# Editing a minibinder against a pentapeptide repeat protein

The target is a pentapeptide repeat-containing protein from an unclassified Polyangium, possibly a single domain of it.

Target sequence: MIAEKVDFSGADLSWGAYTDAFMAGARFDGAKLAHADFSRTDFTGASFRDADLSGADFEHCDLRGADFTGAKLAGARFPGAKLDGVIV

Starting 93-residue minibinder: LSREFRLEVKERLAERLERYLREHPELRLTPAEEAVYDRFREIVARYPASSSIDIIIQARALFPADASEEQGRLFKLLSRLYKDAIRDARARQ

A model of the two together, with the target as the first chain:
């Protein structure tokens, strides 16, 4: 699954499985991502500004440089994720 | 995604779900859940998307915006099996 630099702003991706993907630089601004499974996905430099990430799973994701400004993160999980340079 | 590839994926999805349900005999789809699964399969076969993520986004509309936890878990399962079915279909090429 490849979606580098694609704009998903405002989309409803809640509850879906988007594992093992390449989404570097993708935009999810204001997106509904609650309970999504993103395990093992490349999100380097991605934007999640104002996204709803409640209960989302980022296990083993590469999130270096990702922007979470204003995101809802209650219950989100990050085991084994690379988080260098993330913005909160 | 070509029409022929989408039809192959639909068949692999059916195989994956049948296997999953055999391996989890405590799980049973209700008639309503079976209907949702049938519509999911039709989106997989008929929606002319450029990528697999567009299919998953289109299929999300089969569930209400305020989906229950049970509806959400079903959608997550179907999304996972769809991704596996794509991998299976590509291995047959």

The site lay in the target's loops, with hydrophobic M1, F8, L13, W15 and Y18 alongside acidic D12 and D37. The binder faced it with helices 3 and 4. All structures and binding outcomes here were computed, not measured. Each design was made from, and compared with, the best one so far, called the template.

## 1. K83L

Our model suggested that K83L improved recognition of the target. On binder helix 4, lysine had touched target M1 and T19 and hydrogen-bonded to the T19 backbone. Leucine gave up T19 and lay against target M1 and A17, nonpolar neighbors that probably suited it better. Binder I53 also picked up target M23, while binder R80 lost target A17. K83L was carried forward.

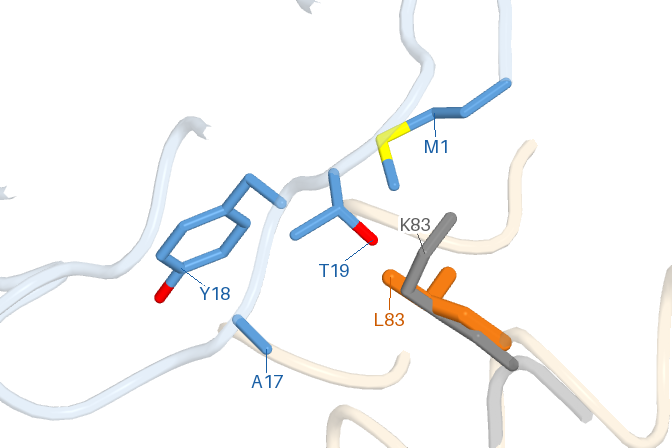
K83L beside target M1, A17, Y18 and T19, with the old side chain gray, the new one orange and target residues blue. Only one of the repeated predictions is pictured each time, with dashes for its possible hydrogen bonds; the text counts only contacts that most of the models share.

## 2. K76F

For K76F, the computed verdict was a large loss. This helix 4 lysine had rested against target W15 and D37, with hydrogen bonds to the backbones of W15 and H35. The variant could not be placed reliably, but a rigid, uncharged ring plausibly made a poor substitute for a flexible amine near an aspartate.

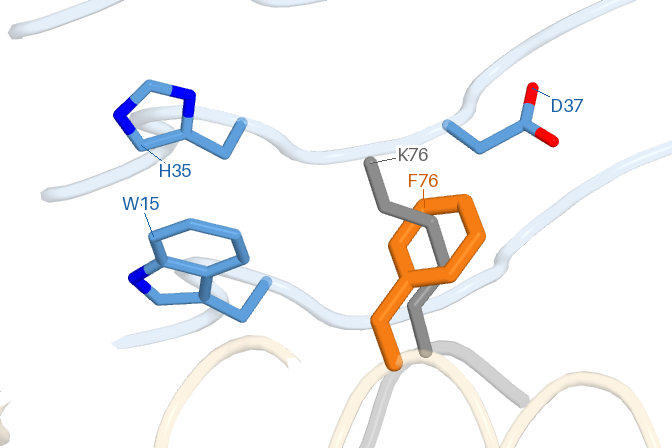
K76F with target W15, H35 and D37.

## 3. A65K, F75N

The A65K/F75N variant was predicted to be a much worse binder than the template. Binder A65, in a loop, had only grazed target D12 and K32, whereas F75 on helix 4 had covered target W15 and G16. No dependable complex emerged. Trading that aromatic surface for a small amide was the likelier cause, though neither edit was tested alone.

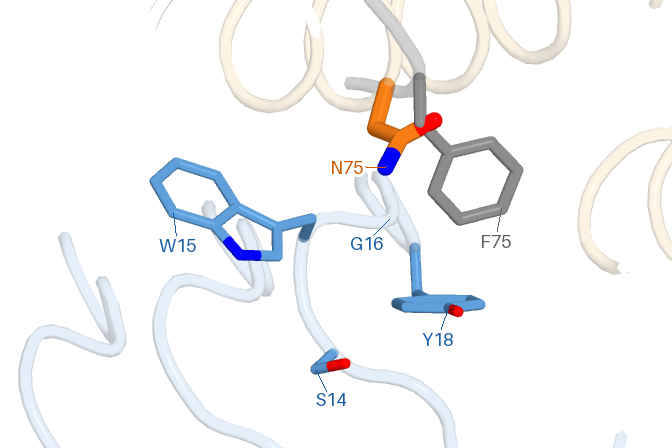
F75N, overlaid on the template's pose, near target S14, W15, G16 and Y18.

## 4. R73A, F75I

With R73A and F75I, the binder was expected to hold the target far less tightly. Both sat on helix 4 by target W15, although R73 had merely brushed it. The binding mode became uncertain. Isoleucine kept position 75 hydrophobic, so the flat ring itself may have mattered, but R73A could also have contributed.

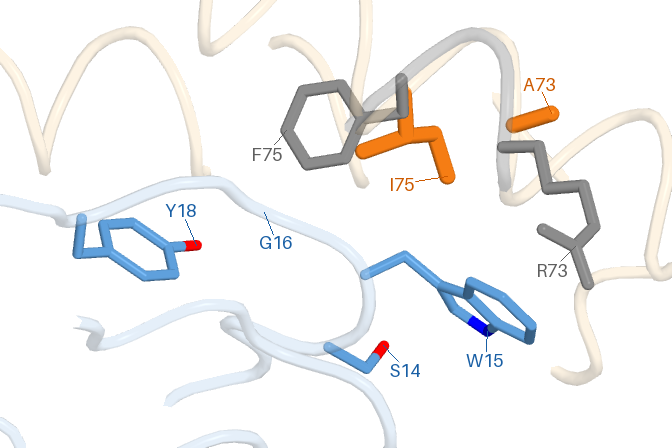
F75I and R73A with target S14, W15, G16 and Y18.

## 5. S79A

The model indicated that S79A severely hindered recognition. In the template, this helix 4 serine sat against target A17 and hydrogen-bonded to its backbone. Removing just the hydroxyl left no trustworthy pose, suggesting that a small polar group suited this close approach to the target's main chain.

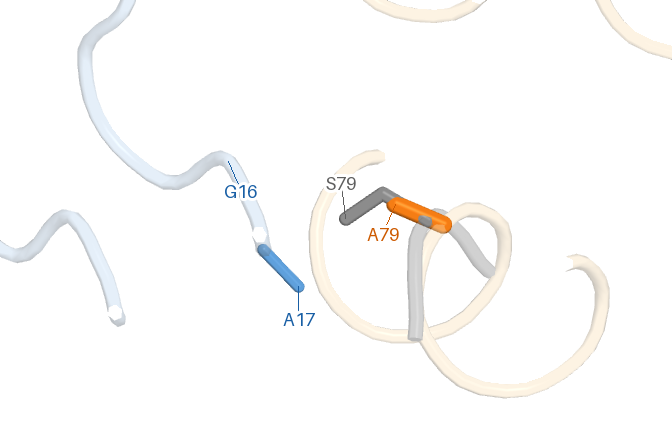
S79A next to target G16 and A17.

## 6. S79F, R87K

S79F with R87K came out as a large predicted loss, with no convincing placement. Binder R87, farther along helix 4, had made no lasting target contact. Suspicion therefore fell on F79, which lacked the hydroxyl and may have crowded target A17.

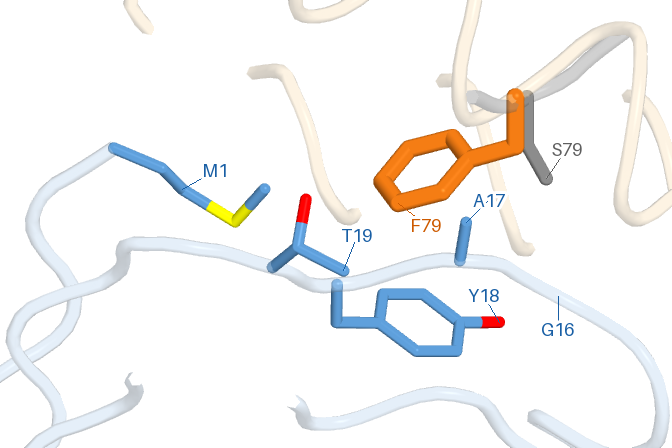
S79F, superimposed on the template's pose, among target M1, G16, A17, Y18 and T19.

## 7. I57D, F75L

The I57D/F75L variant was modelled as a far poorer binder. On binder helix 3, I57 had nestled against target F8 and L13, where burying a carboxylate should be costly. F75L also removed the ring beside target W15 and G16. Either could explain why the model found no reliable arrangement.

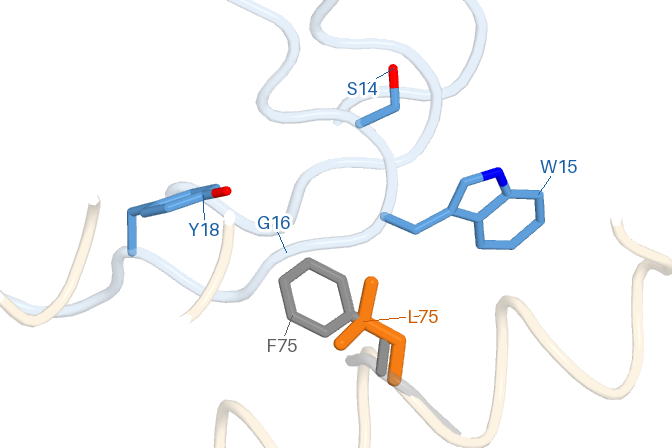
F75L near target S14, W15, G16 and Y18.

## 8. L27N, R73E

L27N with R73E was predicted to bind more tightly than the template. Binder loop position 27 made no persistent target contact before or after. At 73, glutamate settled against target W15, which arginine had only skimmed, and target A17 passed from binder L83 back to R80. Closer tryptophan packing may have helped, as might less positive charge near binder K76, but the edits were not separated. Both entered the template.

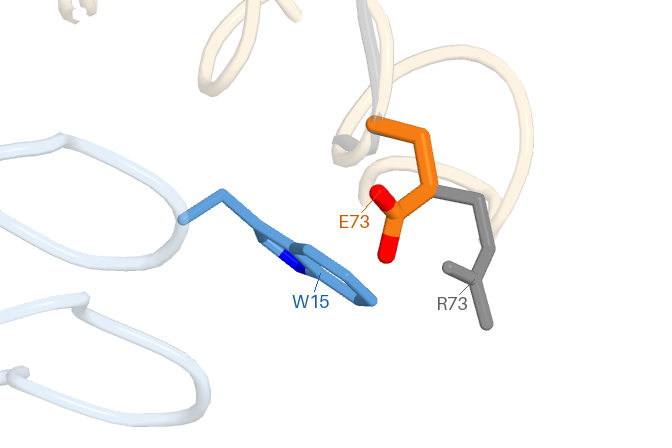
R73E beside target W15.

## 9. K76V

Our model suggested that K76V greatly weakened recognition, and it gave no credible pose. Short, branched valine could not offer lysine's reach along target W15 toward H35 and D37, and it fits helices less well. Together with K76F, this pointed to a need for length and a positive, hydrogen-bonding tip.

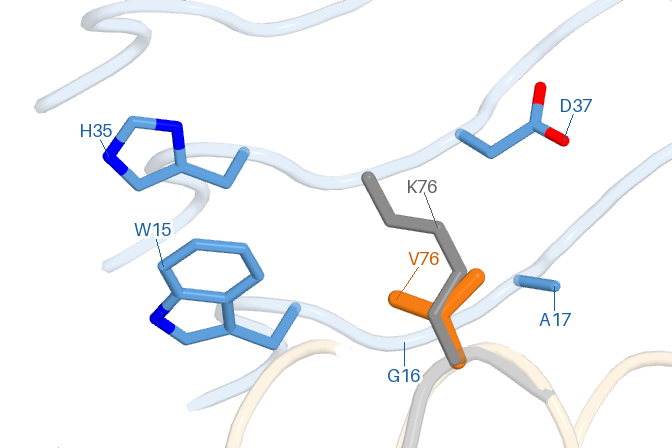
K76V, laid over the template's pose, with target W15, G16, A17, H35 and D37.

## 10. I53W

The computed verdict on I53W was a heavy loss. Isoleucine on binder helix 3 had met target M1, F8, Y18 and M23. Tryptophan kept F8, Y18 and M23 and reached L13, A21, F28, F38 and F43, but both it and binder L83 lost target M1. More contacts did not mean a better fit: the bulky ring may have intruded into the target's core and displaced its N-terminus.

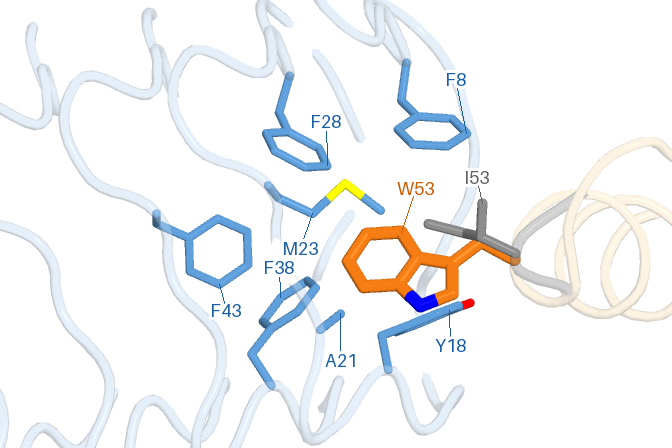
I53W among target F8, Y18, A21, M23, F28, F38 and F43.

## 11. I53V, I57T, S79Y

Combining I53V, I57T and S79Y gave a much worse predicted binder, with no settled pose. The helix 3 edits shrank both isoleucines facing target F8 and made one polar, while tyrosine added bulk by target A17. Underfilling one spot and overfilling another were both plausible causes.

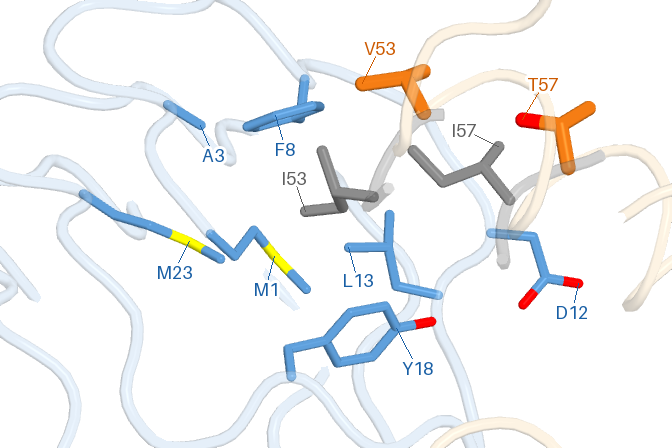
I53V and I57T, placed on the template's pose, with target M1, F8, L13, Y18 and M23.

## 12. S52M, R60L

The S52M/R60L variant was expected to bind far more weakly. On binder helix 3, S52 had hardly met target M1, but R60 had formed a salt bridge with target D12 and hydrogen bonds to the side chain and backbone of S14. Leucine can supply none of these, which probably explained the unresolved binding mode, though S52M may have contributed.

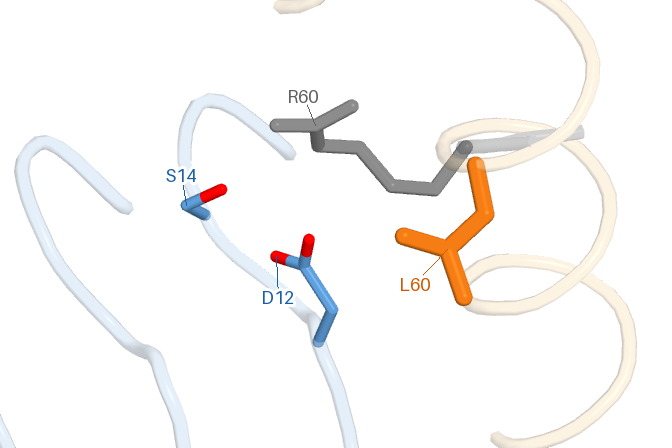
R60L, overlaid on the template's pose, by target D12 and S14.

## 13. R60H, G72M, K76V

The model indicated that R60H, G72M and K76V together sharply impaired recognition, leaving placement uncertain. Histidine, shorter and mostly neutral, was unlikely to reproduce arginine's links to target D12 and S14. Methionine added bulk where helix 4 skirted target W15. Since K76V alone had already produced a large predicted drop, little could be learned about the others.

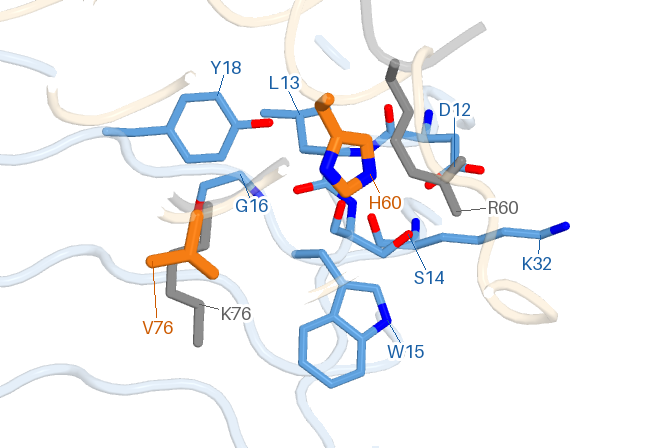
R60H and K76V, superimposed on the template's pose, with target D12, S14, W15 and K32.

## 14. R80F, L83G

For R80F with L83G, the predicted result was a large loss. On binder helix 4, phenylalanine kept arginine's contact with target A17 but forfeited the salt bridge to D37. Glycine abandoned leucine's packing against target M1 and Y18, scarcely reaching M1, and may have loosened the helix. Binder I56 gained target M1, apparently too little to compensate.

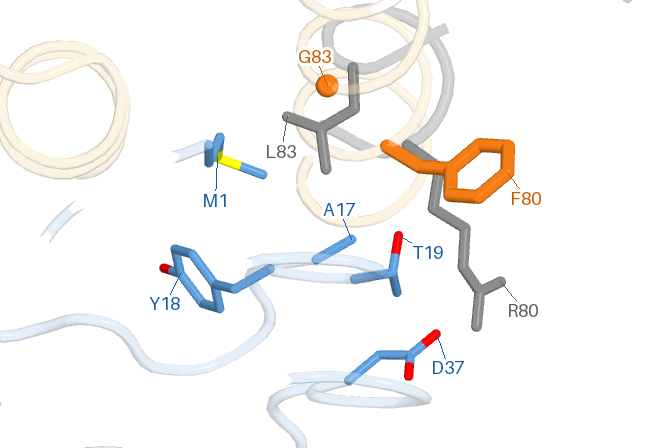
R80F and L83G with target M1, A17, Y18, T19 and D37.

## 15. R60T, S79A

The R60T/S79A variant was computed to be a far weaker binder and lacked a reliable pose. Threonine had neither the charge nor the length to bridge target D12 and S14. However, S79A, beside target A17, had been enough for a large drop in design 5, so the cost of R60T remained unclear.

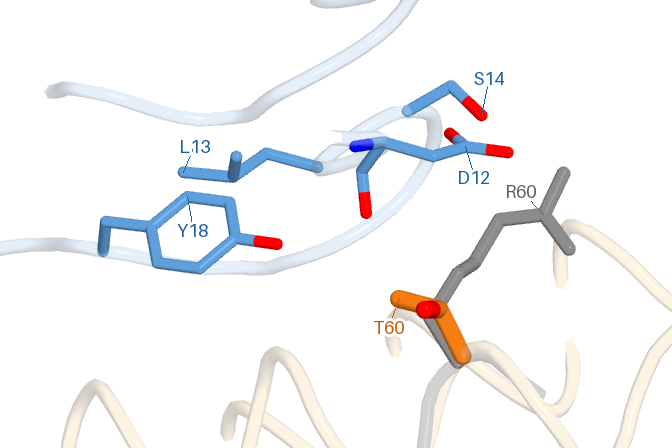
R60T, laid over the template's pose, near target D12, L13, S14 and Y18.

## 16. R60E, A65V, F75M

With R60E, A65V and F75M, binding was expected to be much weaker, and no firm pose was found. Glutamate would likely repel target D12, and methionine lacked the flat face that F75 had offered target W15. Binder A65 had no consistent contact in this template. The blame could not be divided.

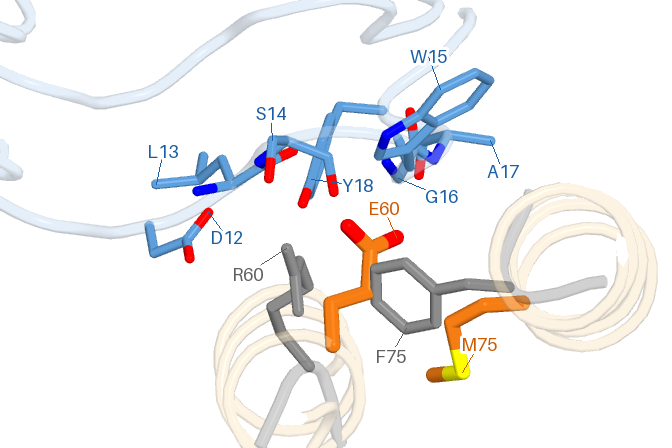
R60E and F75M, placed on the template's pose, with target D12, S14, W15 and G16.

## 17. K10R, S51Q, A67P

Our model suggested that K10R, S51Q and A67P together enhanced recognition. Position 10, on binder helix 1, made no lasting target contact either way. In the binder's loops, Q51 reached target I2 and hydrogen-bonded to its backbone, where serine had made no stable contact. P67 leaned on target W15, which alanine had only grazed, and may have stiffened its loop. Either loop edit could have helped, and all three edits were kept.

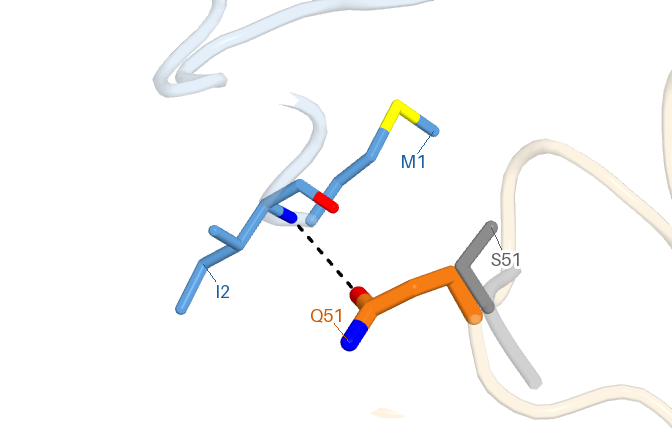
S51Q beside target M1 and I2.

## The final design

Design 17 was the best overall, carrying K10R, L27N, S51Q, A67P, R73E and K83L. It had a confidently modelled interface and was predicted to bind far better than the starting design.

Final sequence: LSREFRLEVRERLAERLERYLREHPENRLTPAEEAVYDRFREIVARYPASQSIDIIIQARALFPADPSEEQGELFKLLSRLYLDAIRDARARQ

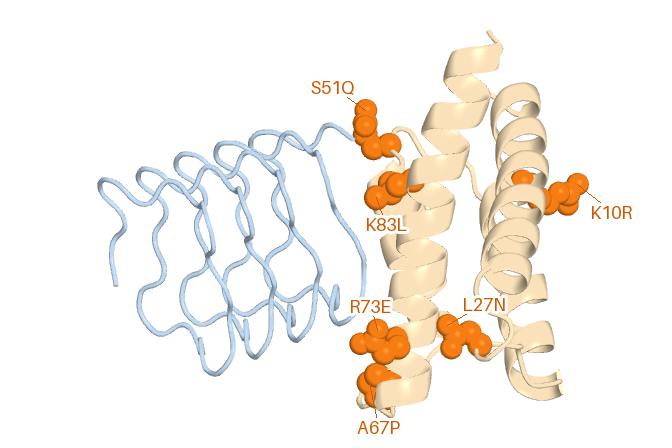
The final complex, with the target pale blue, the binder pale orange and side chains that differ from the start as orange spheres.

## What this target wants

The predictions favored medium-sized aliphatic side chains at binder positions 53, 56, 57 and 83, covering target M1, F8, L13, Y18 and M23. Around target W15, they favored an aromatic F75 flanked by P67, E73 and the long K76, which also bonded to the target H35 backbone. Arginines at binder 60 and 80 paired with target D12 and D37, a small S79 fitted against target G16 and A17, and Q51 extended the interface to target I2.

The clearest things to avoid, from single edits, were tryptophan at binder 53, phenylalanine or valine at 76, and alanine at 79. Replacing I57, R60, F75 or R80 also accompanied large predicted losses, though always alongside other edits. Overall, the predictions favored preserving this center and refining the contacts at its edges.